# Side-chain swaps in a minibinder against a Rickettsia antiporter subunit

The target is the putative monovalent cation/H+ antiporter subunit D of Rickettsia canadensis.

Target sequence: MGLIIDNSIFIALERGKINTKAWLNYDKAFISPITLIELLMVIDRVDNDNRRIKHLDFIEYVKSLFIILPFGIKEAYTYARIIHNLYEANIAISTHNLLIATTAITNNCKKLSKDSRARSVNSLF

Starting binder: MKKILKLAQEIGKAVDEGDVEKMKKLVGELVEEVKKEKKSSLELKIILPYVIGRFLKYEDKKKDDSADELIDDVFEVLREIKKRQ

Folding the sequences together gives this model.
């Protein structure tokens, strides 16, 4: 039983549009390497060494709280199948969300999102 | 847990307003409420990094260290939650 976390959960939390009761059913949280990339990209834009160190410390805590799921060969095969099915179903989804959904599907995890198209991708598989 | 979620949302609002004294007050309340929790939970593992991330973003925008103490306070609580797994 696992939940994949991305920025959409933080945005929903900030806007007060999330039902945390749904989180009670999960013991483990996972993140995609896409989310880790986003955190790492911030470091290069920080112009102060002390703040850069705080960002690095934050990333280490995130890595310790969540299991980072790989995006390798299994995910590549899953991605190719999903995008084919989406084209046949005439469903549009961003590449960012498709990569995260692919990671979740490959590992039998759930992705909680306000984007109904991301939830629809999960239901196709 | 509802009170912790509400405090986190109010912290986000205080960050948007740039009200450092309100941030300090709310973080103190958040720390006390989290200390009352008996176990770590998935909610805390999401909420606490969210708060830290908001303060880091605030400092990056201001190009200062005005939220460092607040960040450290939330990190300490997060470290305590991790120990209780």
């Amino acid at each position: 039983m696992g939940l994949i976390i991305d920025n959409s959960i933080f945005i929903a939390l900030e806007r007060g549009k999330i039902n945390t009761k749904a989180w009670l059913n999960y013991d483990k949280a996972f993140i995609s390497p896409i989310t880790l990339i986003e955190l790492l990209m911030v470091i290069d834009r920080v112009d102060n060494d002390n703040r850069r160190i705080k960002h690095l410390d934050f990333i280490e805590y995130v890595k310790s709280l969540f299991i980072i799921l790989p995006f390798g060969i299994k995910e590549a095969y899953t991605y190719a199948r999903i995008i084919h099915n989406l084209y046949e179903a005439n469903i549009a989804i961003s590449t960012h969300n498709l990569l995260i959904a692919t990671t979740a599907i490959t590992n039998n995890c759930k992705k909680l999102s306000k984007d109904s198209r991301a939830r629809s991708v999960n239901s196709l598989f | 847990m509802k009170k912790i979620l509400k405090l986190a949302q109010e912290i986000g609002k205080a960050v948007d307003e740039g009200d450092v004294e309100k941030m300090k007050k709310l973080v103190g309340e958040l720390v006390e409420e989290v200390k009352k929790e008996k176990k770590s939970s998935l909610e805390l593992k999401i909420i606490l990094p969210y708060v830290i991330g908001r303060f880091l973003k605030y400092e990056d925008k201001k190009k200062d260290d005005s939220a460092d103490e607040l960040i450290d306070d939330v990190f300490e609580v997060l470290r305590e939650i991790k120990k209780r797994q």

All structures and binding effects here are predicted by computer rather than measured in a laboratory.

## 1. D68N

Binder D68, in helix 4, rests against target K54. What does removing its charge with D68N do?

Predicted binding is about the same, so the parent sequence stays. N68 hydrogen-bonds to target K54, suggesting that a neutral polar group serves equally well.

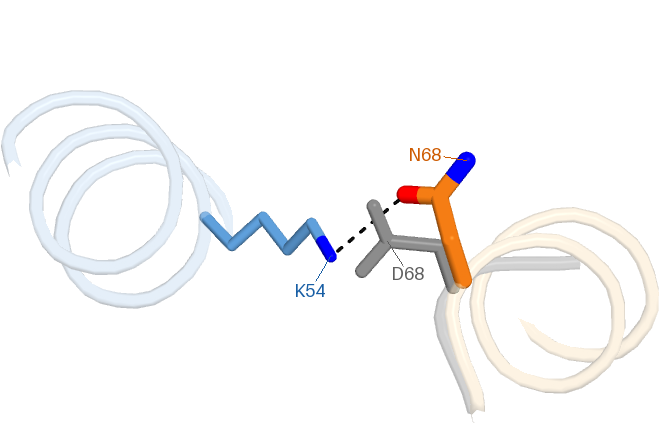
D68N beside target K54, with the old side chain gray, the new one orange and target residues blue. The close-ups each come from a single predicted structure, whose polar contacts are dashed; the description keeps to bonds found in a majority of the models.

## 2. I46Q/R54L/L56V

In binder helix 3, I46 touches target I5, F10 and W23, R54 forms a salt bridge with target E14, and L56 meets target K54, H55 and F58. How does I46Q/R54L/L56V fare?

The mutant is predicted to diminish binding. The binder shifts, Q46 keeps only target W23, and the other two sites make little contact. Lost hydrophobic packing probably contributes.

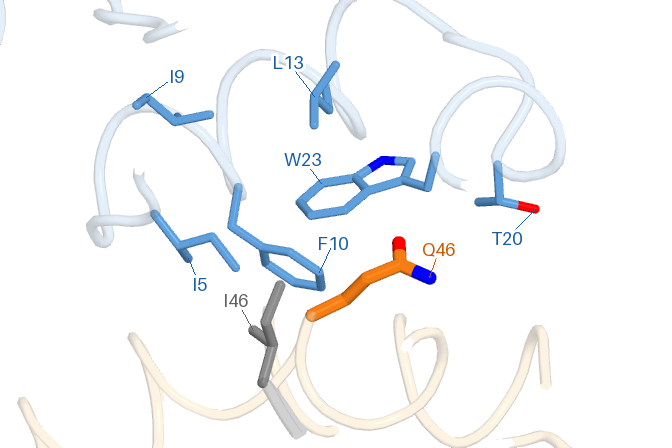
I46Q with target I5, F10 and W23.

## 3. P49T

Binder P49 sits within helix 3, against target F58. What follows from P49T?

This swap is predicted to boost binding and enters the parent sequence. T49 reaches target F10 as well as F58, while binder I46 gains target F66. Replacing proline may let the helix settle better against these aromatic rings.

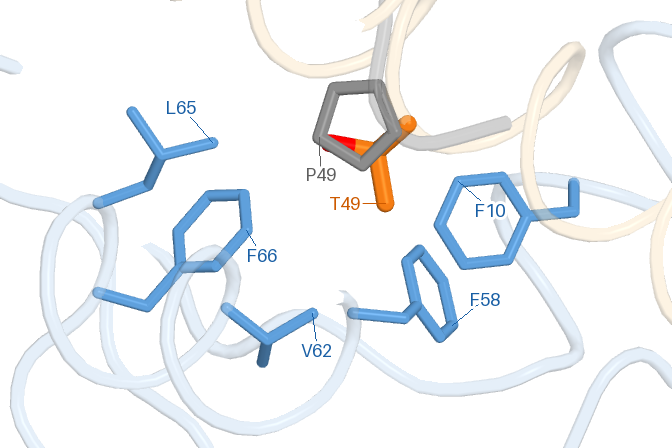
P49T with target F10, F58 and F66.

## 4. I46Y/Y50M/R54L

Binder I46 lies among target I5, F10, W23 and F66, while Y50 hydrogen-bonds to target E14 and R54 pairs with that glutamate's charge. What happens with I46Y/Y50M/R54L?

Predicted binding diminishes sharply. Y46 reaches target A29 and M50 finds hydrophobic neighbors, but both polar links to target E14 disappear. The new packing apparently cannot compensate.

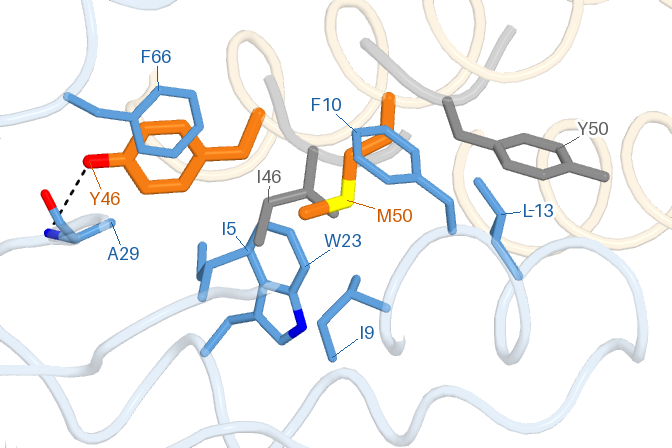
I46Y/Y50M with target F10, L13, W23 and A29.

## 5. G53L

Binder G53, in helix 3, only grazes target F58 and L124. What does adding a side chain through G53L do?

It is predicted to diminish binding. L53 contacts target F10 and F58, but binder Y50 and K57 lose hydrogen bonds to target E14 and S123. In this sequence, the added bulk may displace its neighbors.

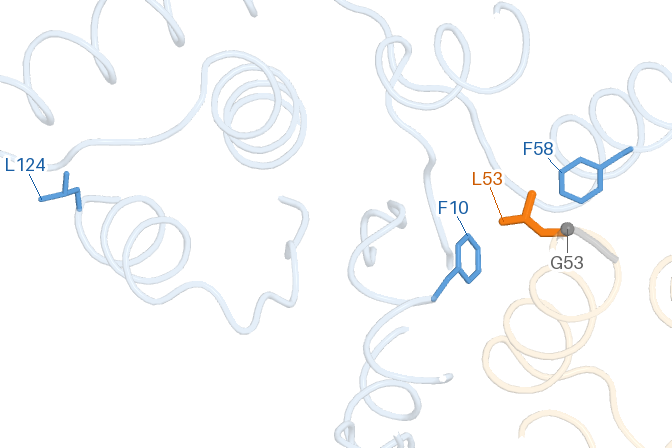
G53L with target F10, F58 and L124.

## 6. I46M/G53L/E59Q

Binder I46 still touches target I5, F10, W23 and F66, whereas G53 hardly reaches target F58 and E59 just brushes target R51. What about I46M/G53L/E59Q?

Together the swaps are predicted to boost binding, and all join the parent sequence. M46 gives up target F10, L53 covers target F10, L13, E14 and F58, and Q59 rests on target R51. Flexible methionine may accommodate the leucine that was unfavorable alone, though its role cannot be separated from that of Q59.

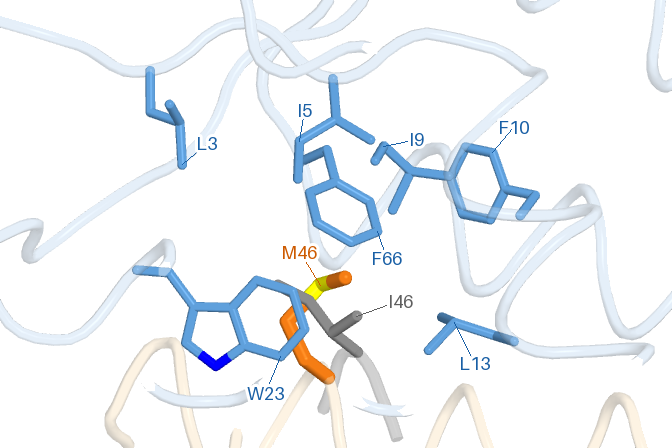
I46M with target I5, F10, W23 and F66.

## 7. K57R/D68N/L78M

Binder K57 in helix 3 touches target E14. In helix 4, D68 contacts target N50 and K54, and L78 meets target Y61. Where does K57R/D68N/L78M lead?

A boost in binding is predicted, making this the parent sequence. M78 spans target Y61 and L65, R57 stays on target E14, and N68 keeps target K54 while binder D65 takes over the hydrogen bond to target N50. Methionine's reach may help, but no single swap can be credited.

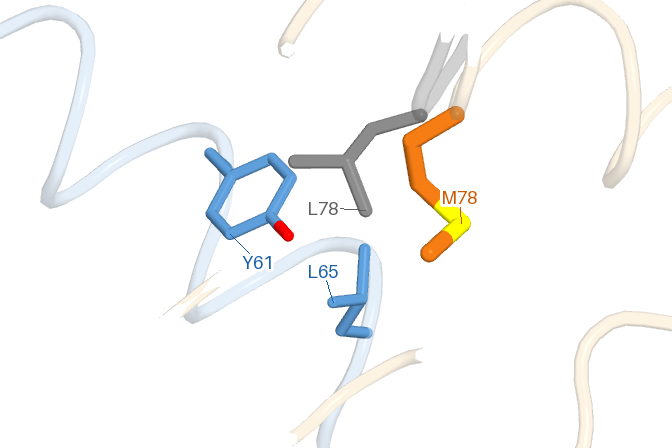
L78M with target Y61 and L65.

## 8. T49W/R57Y/K82Q

Binder T49 touches target F10 and F58, R57 lies against target E14, and K82 in helix 4 hydrogen-bonds to the backbone of target S64. What does T49W/R57Y/K82Q bring?

It is predicted to diminish binding greatly. W49 reaches further, to target I31, T35 and V62, but Y57 nearly leaves the interface and Q82 loses the hydrogen bond. Those losses, or crowding by tryptophan, may outweigh the added contact.

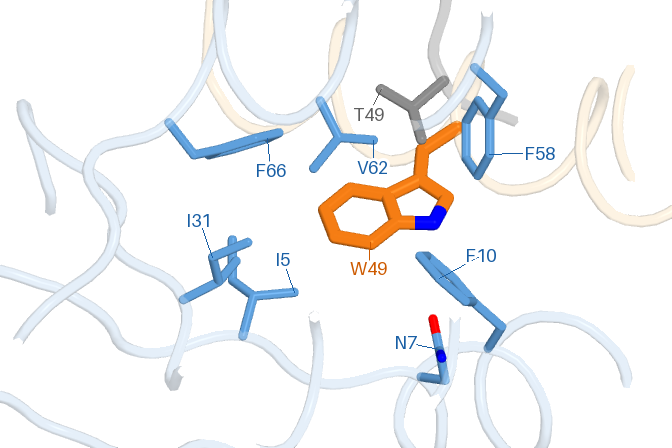
T49W with target F10, I31, F58 and V62.

## 9. M46R

Binder M46 nestles among target I5, W23 and F66. How does this patch respond to M46R?

Binding is predicted to diminish steeply. R46 merely skims target E14, and binder L42 and E43 both lose target W23. The likely cause is the cost of burying a charge among hydrophobic side chains.

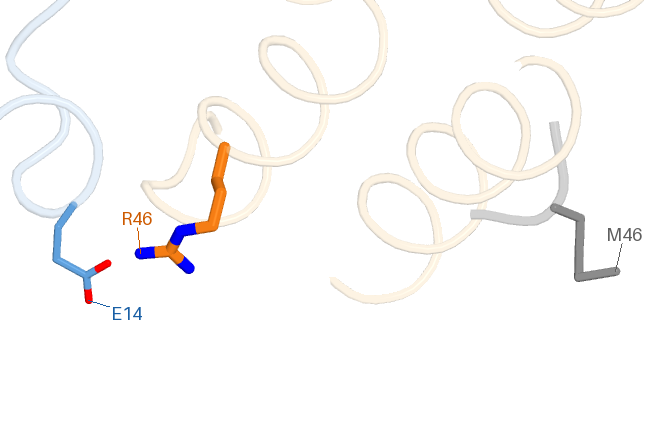
M46R with target E14, the old binder overlaid on the new pose.

## 10. L42I/E43Y/R54L

Early in binder helix 3, L42 touches target W23, Y26 and A29, and E43 meets target T20 and W23. Binder R54 now hydrogen-bonds to the backbone of target E14. What comes of L42I/E43Y/R54L?

Predicted binding is greatly diminished. Y43 keeps the same partners, but I42 slips off target W23 and L54 has no lasting contact. Either loss could matter.

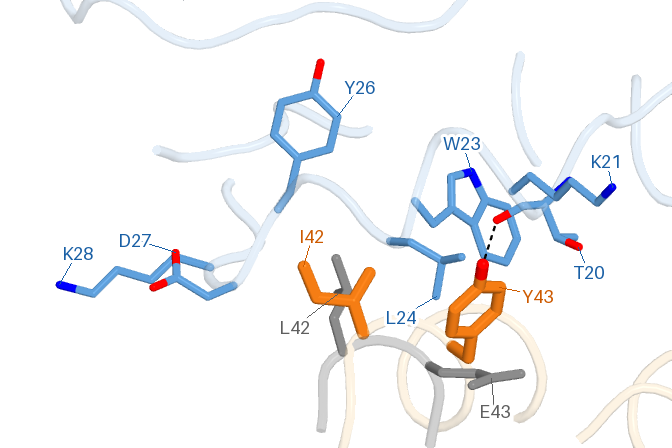
L42I/E43Y with target T20, W23 and Y26.

## 11. D60A/D65M/F75Y

Binder D60 in helix 3 forms a salt bridge with target R51 and a hydrogen bond with target H55. Loop residue D65 hydrogen-bonds to target N50, and F75 in helix 4 touches target D57, F58 and Y61. How does D60A/D65M/F75Y compare?

These swaps are predicted to diminish binding. A60 and M65 lose the polar links, and Y75 loses target F58. Nonpolar side chains probably suit the polar edge around target R51 poorly.

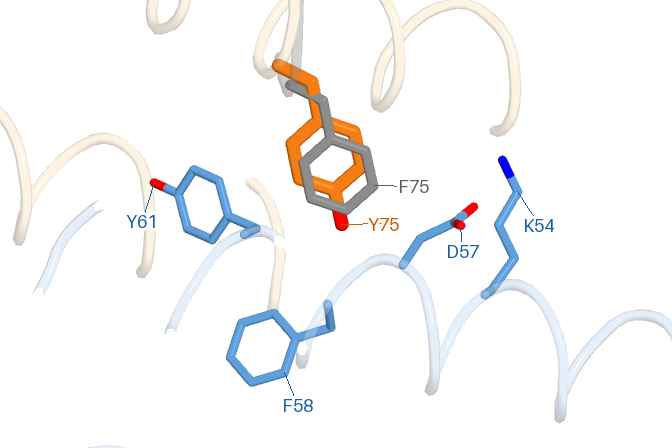
F75Y with target D57, F58 and Y61.

## 12. M46I/I52L/K63R

Binder M46 contacts target I5, W23 and F66, I52 in the same helix meets target F58 and Y61, and loop residue K63 scarcely reaches target D47. What does M46I/I52L/K63R do?

The prediction is diminished binding. R63 gains a salt bridge to target D47 and L52 keeps both rings, but I46 lacks target F66. Branched isoleucine may fit less well alongside binder L53.

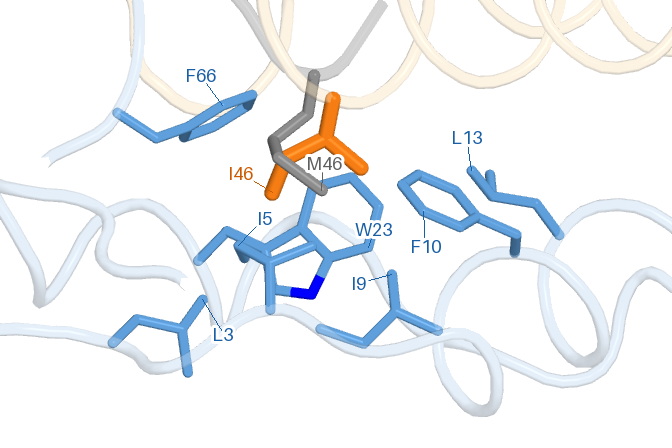
M46I with target I5, W23 and F66.

## 13. L5Y/L42K/D60V

Binder L5 in helix 1 touches target I18 and T20, L42 lies by target W23 and Y26, and D60 pairs with target R51. What is the effect of L5Y/L42K/D60V?

The mutant is predicted to diminish binding severely. It cannot be placed reliably on the target, so its contacts offer no explanation. A charge in a hydrophobic site and a missing salt bridge are plausible causes.

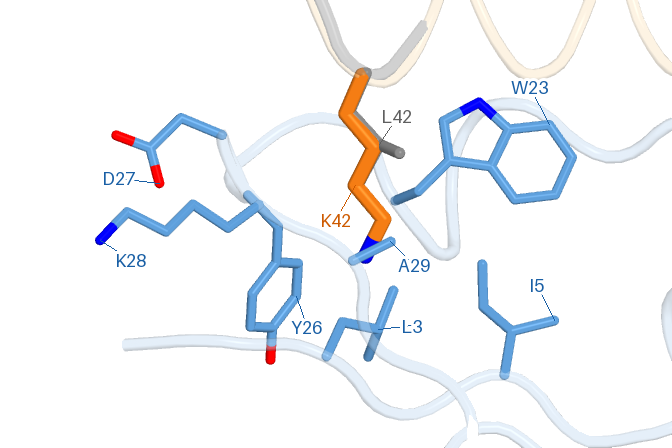
L42K, overlaid on the earlier design's pose, with target W23, Y26 and A29.

## 14. L42I/Y50W/L56A

Binder L42 touches target W23, Y26 and A29, Y50 now meets target L13, G16 and I18, and L56 covers target K54, H55 and F58. What about L42I/Y50W/L56A?

Modelled binding diminishes markedly. I42 retains its partners and W50 adds hydrogen bonds to the target backbone, but A56 makes no stable contact. Alanine is probably too short to fill leucine's place.

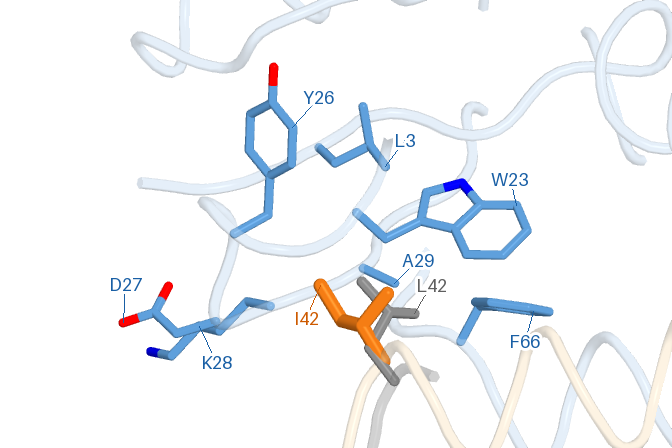
L42I with target W23, Y26 and A29.

## 15. L42A/E43Q/F75W

Binder L42 and E43 both touch target W23, and F75 rests on target D57, F58 and Y61. How does L42A/E43Q/F75W turn out?

It is predicted to diminish binding strongly. Q43 keeps target W23, but A42 holds only target Y26, with a new backbone hydrogen bond, and W75 loses target F58. Poorer packing on both helices may be responsible.

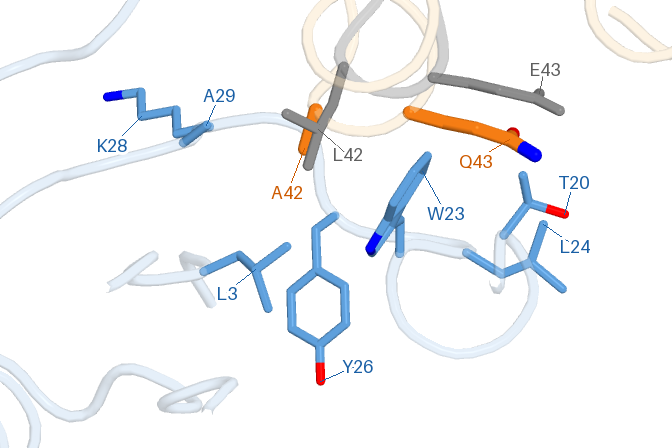
L42A/E43Q with target T20, W23 and Y26.

## 16. R54K

Binder R54 hydrogen-bonds to the backbone of target E14 and touches target G16. What happens when R54K changes the side chain but keeps the charge?

This one swap is predicted to diminish binding greatly. K54 forms a salt bridge with target E14, but the backbone bond and the contact with target G16 vanish. In this parent sequence, arginine's flat hydrogen-bonding group seems to matter beyond its charge.

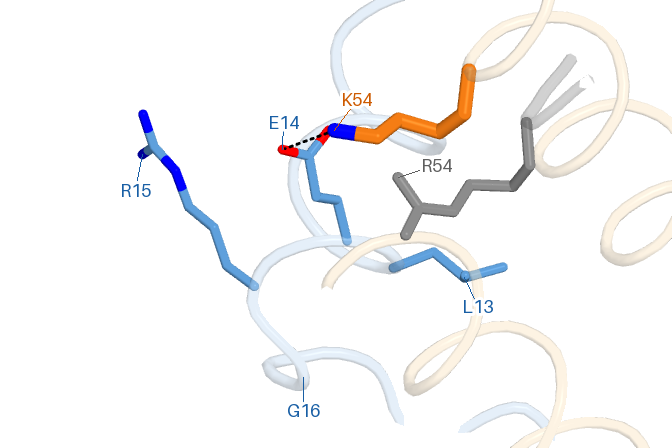
R54K with target E14 and G16.

## 17. R54Q/R57E/D72P

Binder R54 and R57 both contact target E14, and D72 in helix 4 forms a salt bridge with target K54. What results from R54Q/R57E/D72P?

Predicted binding is far diminished. Q54 still bonds to the target backbone, but E57 puts a negative charge beside target E14, and P72 loses the salt bridge. Repulsion and a helix strained by proline are likely contributors.

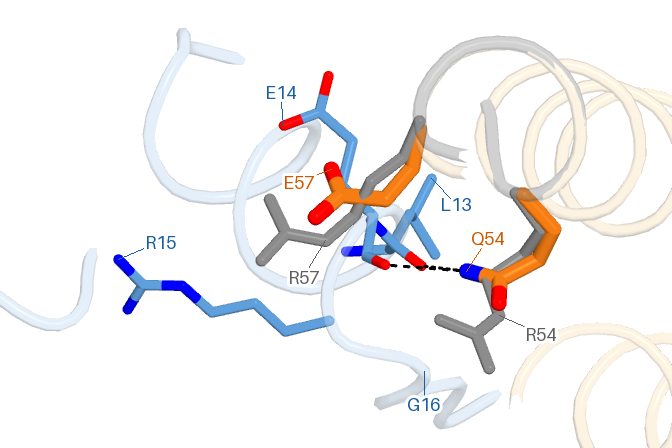
R54Q/R57E with target L13, E14 and R15.

## The resulting design

The best design is mutant 7, which carries I46M/P49T/G53L/K57R/E59Q/D68N/L78M and is predicted to bind far better than the start.

Final binder: MKKILKLAQEIGKAVDEGDVEKMKKLVGELVEEVKKEKKSSLELKMILTYVILRFLRYQDKKKDDSANELIDDVFEVMREIKKRQ

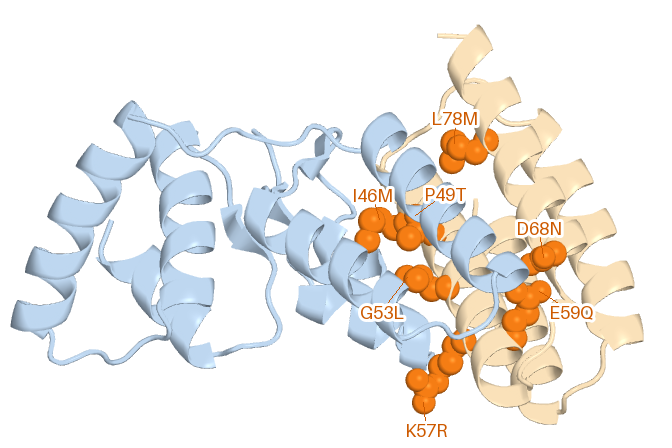
The final complex, with the target pale blue, the binder pale orange and side chains that differ from the start as orange spheres.

## What this target wants

The predictions favor a largely hydrophobic face on binder helix 3: L42 and flexible M46 against target W23, small T49 and bulkier L53 against target F10 and F58, and I52 and L56 around target F58. L53 is favored only in combination, here with M46 and Q59. On helix 4, F75 and M78 extend this face to target Y61 and L65.

Around that core, they favor polar partners: binder R54 at the backbone of target E14, D60 at target R51 and H55, D65 at target N50, and D72 at target K54.

They argue most directly against arginine at binder position 46 and lysine at 54. Combined swaps also caution against shortening binder L42 or L56, enlarging T49 or F75, removing the polar links, or putting proline into helix 4.